Side-chain swaps in a minibinder against a DUF5675 domain

The target is a protein containing DUF5675, a domain of unknown function.

Target sequence: MEFTLHRTYYKKGTNSALFFKGLFMGFVIELPWLENRKIISCIPEGTYKLRPRFSEKFKHHLQLENVPGRNLILIHPANDALKELEGCIAPVTHLTGIGKGSASRLLFQKIVSSCYQAFERKEKVFLTIKS

The binder is a helical miniprotein of 82 residues.

Starting sequence: QEEEESEEENEKLLAKFLKKLKAARNAAKKSKKSGSSSAYEEASKVILEFFFGPDGKPFKFSEKSWLRVIRFMNKLAEDLQQ

The site on the target is mostly β-strand, spanning H6 to Y10, N15 to F27 and H94 to G97, with loop residues such as I98 and S131 at its margins. All structures and binding effects described here come from evaluating computed models, and none is measured. Each step alters the template, meaning the best design so far, and is compared with it. The first template is the starting sequence, which has no reliable placement on the target.

Step 1. In the E41->W, I47->W variant, predicted recognition of the target is poorer than in the template. The swaps replace an acid and a branched aliphatic residue in binder helix 2 with bulky indole rings. Neither design docks reliably, so contacts cannot explain the decline.

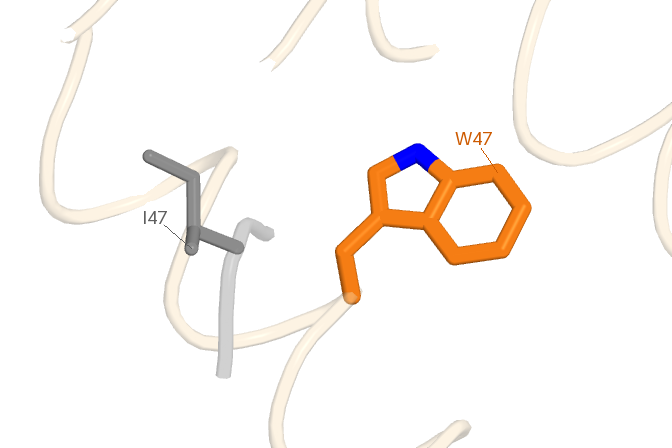
The I47->W swap, old binder overlaid on the new pose, in the close-up colours of gray for the old side chain, orange for the new and blue for target residues, though none is near enough to appear here. Here and below, any dashes link polar atoms that lie close in one sampled model; the text goes by what most predictions agree on, which may be fewer bonds.

Step 2. Engineered into the template, L48->M and E78->H loosen predicted binding. Helix 2 receives a more flexible hydrophobic side chain, while helix 3 trades a negative charge for an imidazole. The binder's position stays uncertain, and neither swap can be singled out.

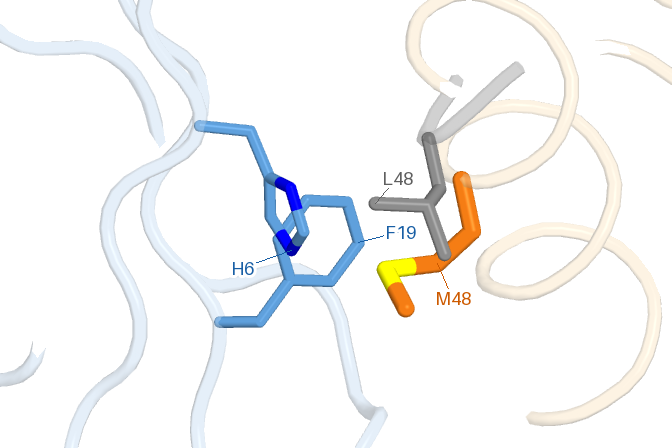
The L48->M swap, with target H6 and F19.

Step 3. The thing to know about L80->F is that it weakens the modelled interaction. An aromatic ring replaces leucine near the end of helix 3, but no dependable contact is available before or after to show why this hurts.

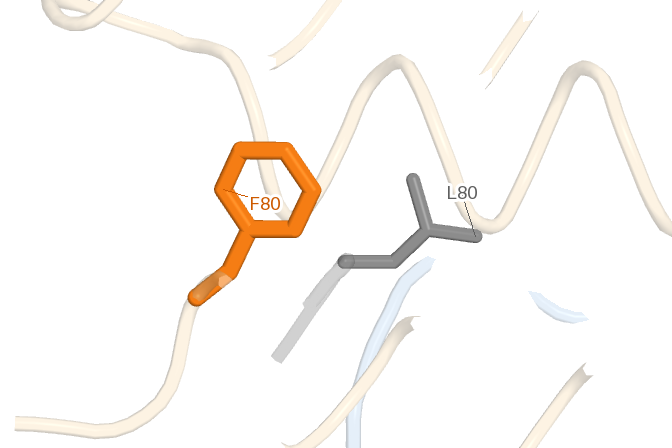
The L80->F swap, old binder overlaid on the new pose, with no target residue close enough to draw.

Step 4. With I47->Q, predicted recognition is poorer than in the template. A polar amide replaces a hydrophobic side chain in helix 2, and the docking remains unresolved. Since tryptophan here also belongs to a weaker variant, isoleucine may suit the position in both size and character.

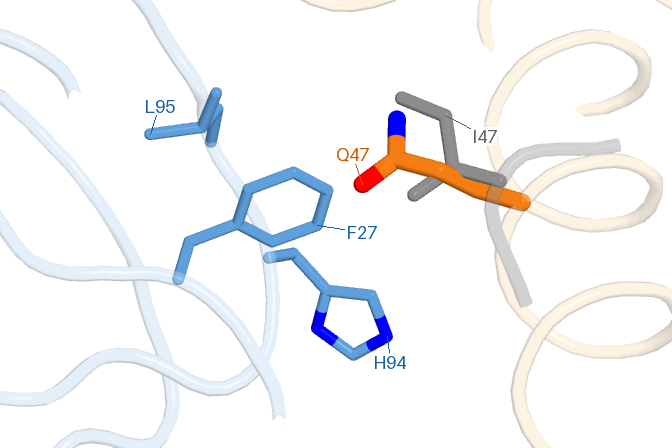
The I47->Q swap, old binder overlaid on the new pose, with target F27, H94 and L95.

Step 5. Introduced together, L48->G and I70->F leave predicted binding about the same. Where the template has no settled contacts, the new F70 in helix 3 lies against target N15, S16, A17, F27 and L95. Binder G48, lacking a side chain, makes no lasting contact. The patch can evidently hold an aromatic ring in the model, but the pair brings no net gain and is not kept.

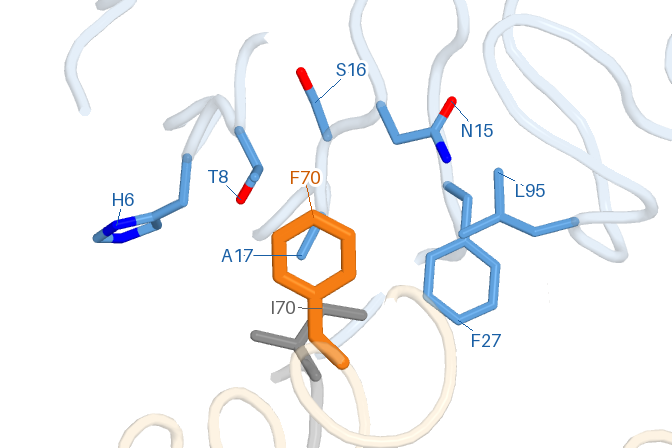
The I70->F swap, old binder overlaid on the new pose, with target residues including N15, S16, A17, F27 and L95.

Step 6. The S62->T swap leaves the computed interaction essentially alone. It adds a methyl group in the binder loop between helices 2 and 3 while retaining the hydroxyl. The binder still finds no definite seat, and the template is unchanged.

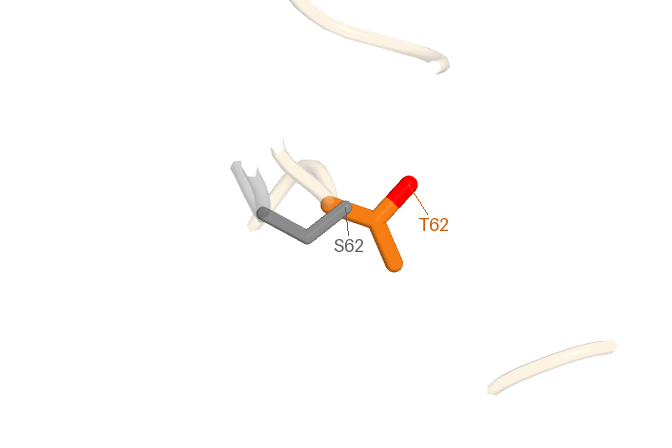
The S62->T swap, with no target residue close enough to draw.

Step 7. In the F50->Y, E78->Y variant, recognition is predicted to be poorer than in the template. One swap adds a hydroxyl to a ring in helix 2, and the other replaces an acid in helix 3 with a phenol. Both complexes are too uncertain to supply a reason.

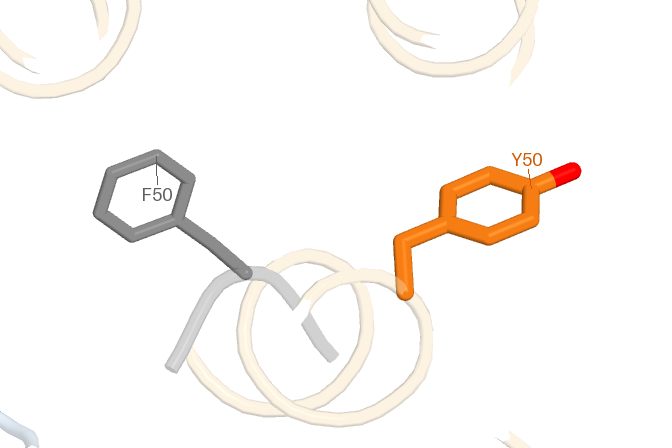
The F50->Y swap, old binder overlaid on the new pose, with no target residue close enough to draw.

Step 8. Engineered into the template, W66->H greatly tightens predicted binding. The binder now takes up a defined position, with H66 of helix 3 hydrogen bonding to target Y10 and N15 and resting against Y10 and I98. Histidine is smaller than tryptophan and has a second ring nitrogen, so it can both donate and accept hydrogen bonds. That plausibly suits a spot where polar groups sit beside hydrophobic surface. The gain belongs to this swap alone, and the variant becomes the template.

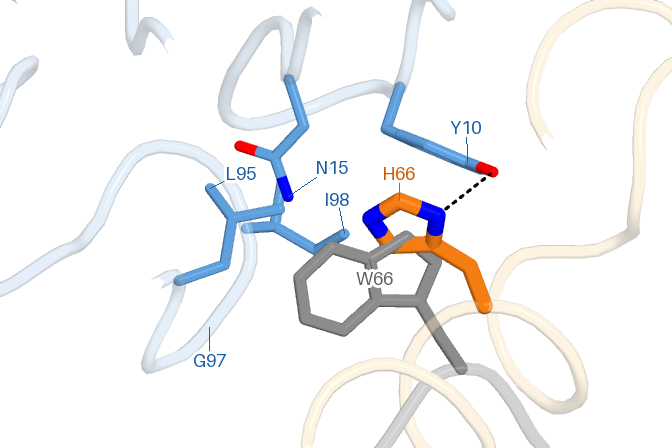
The W66->H swap, with target Y10, N15, L95, G97 and I98.

Step 9. Together, L48->M and F61->Y leave the predicted interaction much as it is. Binder M48 covers target H6 and F19, just as leucine does. Loop residue 61 hydrogen bonds to target Y10 through its own backbone, which either aromatic residue can provide. Both swaps appear tolerated, but neither is adopted.

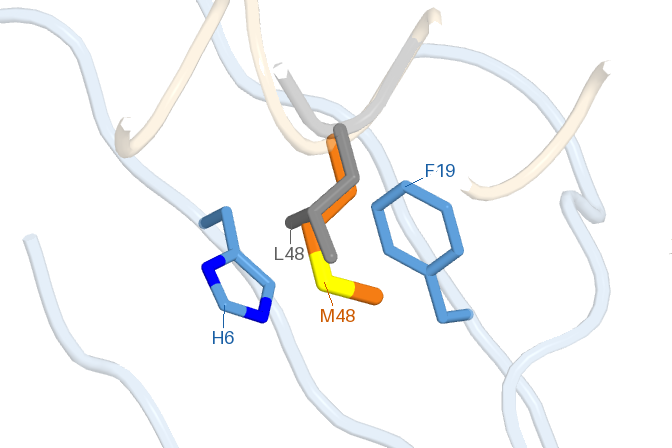
The L48->M swap, with target H6 and F19.

Step 10. In the P58->K, E78->D variant, predicted recognition is improved over the template. Binder P58 has no persistent contact, whereas K58 reaches from the loop to the target's C-terminal S131, packing against it and hydrogen bonding to it, backbone included. A long, positively charged side chain is a reasonable partner for a chain end. Binder D78 retains glutamate's hydrogen bond and packing with target H94 on a shorter arm. Either swap could contribute, and both enter the template.

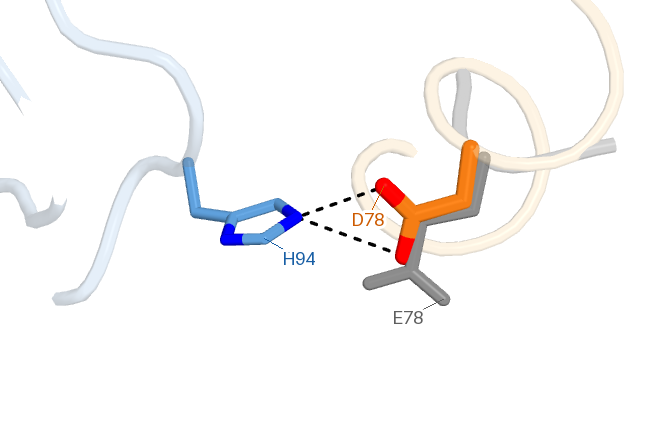
The E78->D swap, with target H94.

Step 11. Placed in the template, K60->Y and N74->Q sharply loosen predicted binding. The original K60, in the binder loop, lies along target T8 and Y10 and hydrogen bonds to the Y9 backbone. Binder N74, in helix 3, touches target H94 and hydrogen bonds to the L95 backbone. After the swaps, reliable docking is lost. Backbone partners have little freedom to move, so a rigid ring or a longer amide may miss them, though the two effects cannot be separated.

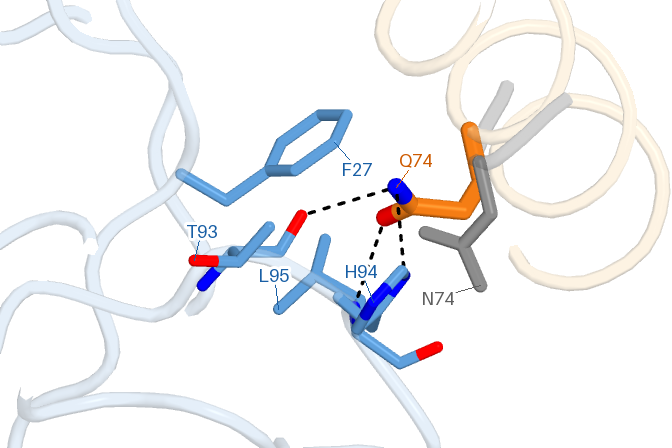
The N74->Q swap, with target F27, T93, H94 and L95.

Step 12. The thing to know about D78->Y is that it weakens the predicted interaction. Binder D78 hydrogen bonds to target H94 and packs against it, while tyrosine keeps no regular contact with the target. A carboxylate probably suits that imidazole better than a ring does. This agrees with the weaker histidine and tyrosine variants of steps 2 and 7, although those carry second swaps.

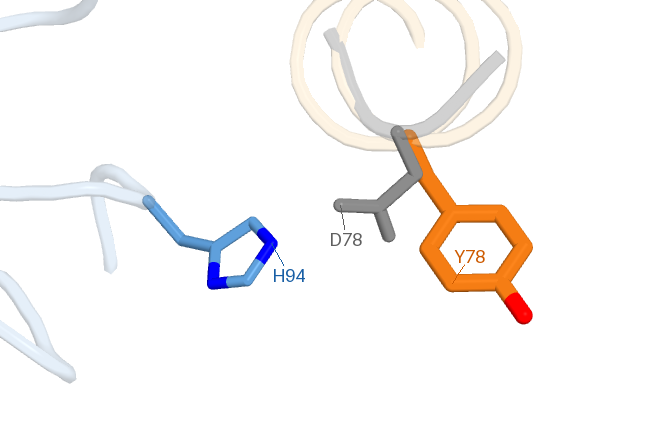
The D78->Y swap, with target H94.

Step 13. In the N74->A, A77->K variant, predicted recognition is far poorer than in the template, and the binder loses its defined placement. Alanine at 74 cannot make the amide's hydrogen bond to the target L95 backbone. One turn along helix 3, A77 fits against target F24 and F27, where lysine would bring length and charge to a close hydrophobic contact. Either change could account for the loss.

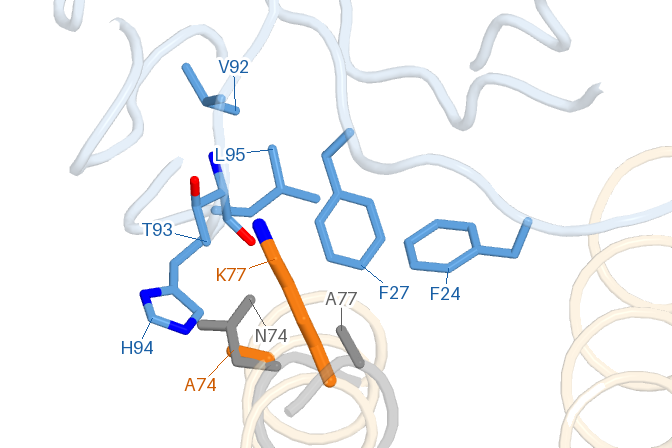
The A77->K and N74->A swaps, variant overlaid on the earlier design's pose, with target F24, F27 and V92 to L95.

Step 14. Built into the template, E41->D and L48->F loosen modelled binding. Binder E41 leans on target L23, which the shorter aspartate only grazes. Binder F48 keeps leucine's partners, target H6 and F19. Reduced reach at 41 is the visible difference, but a poorer fit of the ring at 48 is also possible.

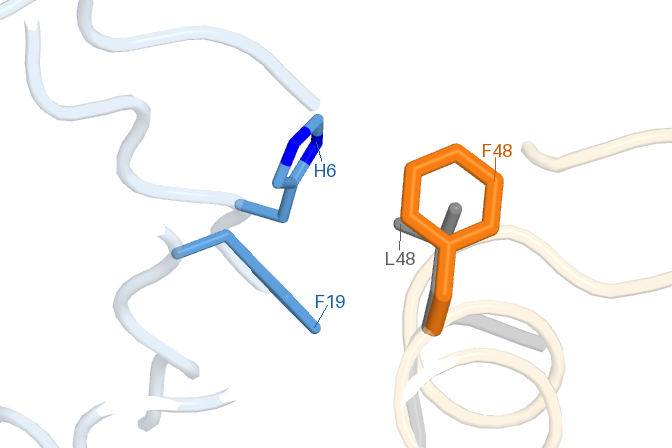
The L48->F swap, with target H6 and F19.

Step 15. The V69->A, Q81->N pair strengthens the predicted interaction. Both swaps shorten side chains in helix 3. Residue 69 has no sustained target contact in either form, and N81 gives up glutamine's hydrogen bond to target K110. Binder I47 also loses touch with target F19, and binder F52 with target S131. These contacts do not explain the gain. Both swaps are carried into the template.

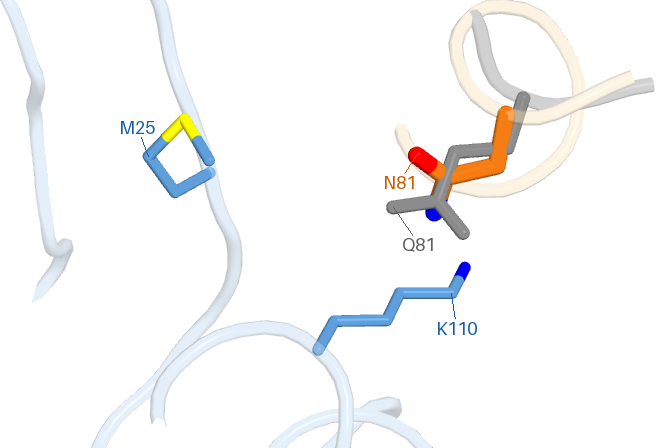
The Q81->N swap, with target M25 and K110.

Step 16. In the S44->N, D79->V variant, predicted recognition is much poorer than in the template. Binder S44, in helix 2, nestles against target L23 and F24 and hydrogen bonds to the F24 backbone. Asparagine keeps these contacts and adds target F19, while residue 79 stays off the interface. The contacts of binder I47 and F52 lost in step 15 return, and binder I70 meets target G97. However, binder Y40 and E41 both leave target L23, and Y40 loses its hydrogen bond to the F24 backbone. The larger residue at 44 may displace this part of the helix, though valine could also do harm.

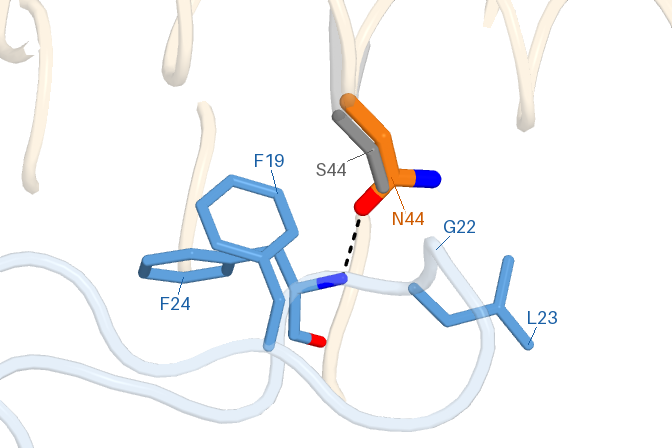
The S44->N swap, with target F19, G22, L23 and F24.

Step 17. Engineered into the template, S44->N and I70->A loosen predicted binding. Binder N44 hydrogen bonds to the backbone of target G22 as well as F24 and still touches L23, but no longer packs against F24. Binder A70 reaches only target L95, where isoleucine also covers T96. Elsewhere, binder E41, F51 and H66 lose their packing on target L23, N15 and I98, respectively. The E41 contact disappears in both asparagine variants, suggesting that position 44 has little spare room, although neither isolates the swap.

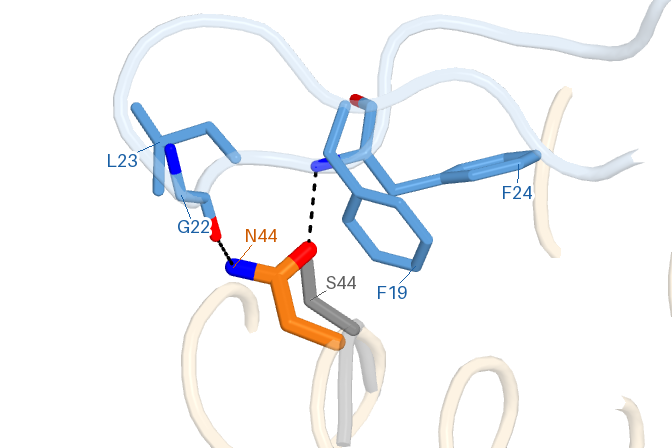
The S44->N swap, with target F19, G22, L23 and F24.

The best design overall is the template from step 15, carrying P58->K, W66->H, V69->A, E78->D and Q81->N. Its modelled interface is confident, and it is predicted to bind far better than the starting design.

Final sequence: QEEEESEEENEKLLAKFLKKLKAARNAAKKSKKSGSSSAYEEASKVILEFFFGPDGKKFKFSEKSHLRAIRFMNKLADDLNQ

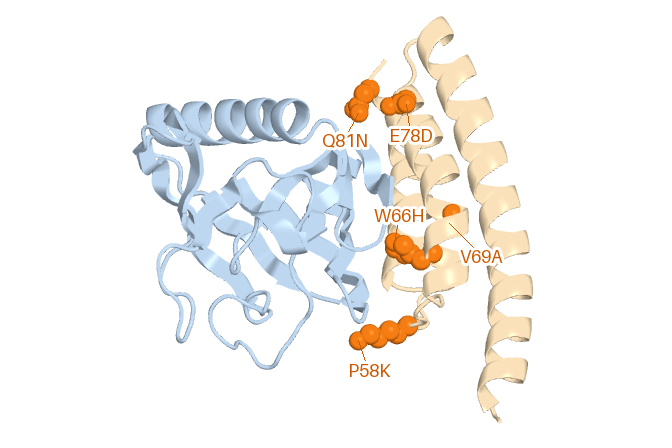
The final complex, with the target in pale blue, the binder in pale orange and side chains that differ from the start as orange spheres.

For this target, the predictions favor polar contacts of the proper reach set among hydrophobic packing. The clearest preference is for histidine over tryptophan at binder position 66, facing target Y10, N15 and I98. They also favor an acid at 78 for target H94, and retaining binder K60 and N74 for the backbone of target Y9 and L95. The binder's own backbone adds hydrogen bonds, from F51 to target T8 and from F61 to target Y10. Binder K58 arrives with a gain, but its contact with target S131 does not persist in the final model.

Around target L23 and F24, the favored binder residues are an aromatic Y40, a long E41, a small S44 and a hydrophobic I47. Position 48 accepts leucine or methionine against target H6 and F19, and binder F51 covers target N15 to A17 and F27. Along helix 3, E63, L67 and I70 pack on the target stretch from L95 to I98, with M73 on target F27 and the compact A77 on target F24.

The predictions argue directly against tyrosine at binder position 78. On the less certain evidence of paired swaps, they also discourage replacing K60 or N74, enlarging S44, shortening E41 or I70, and placing a long charged side chain at 77.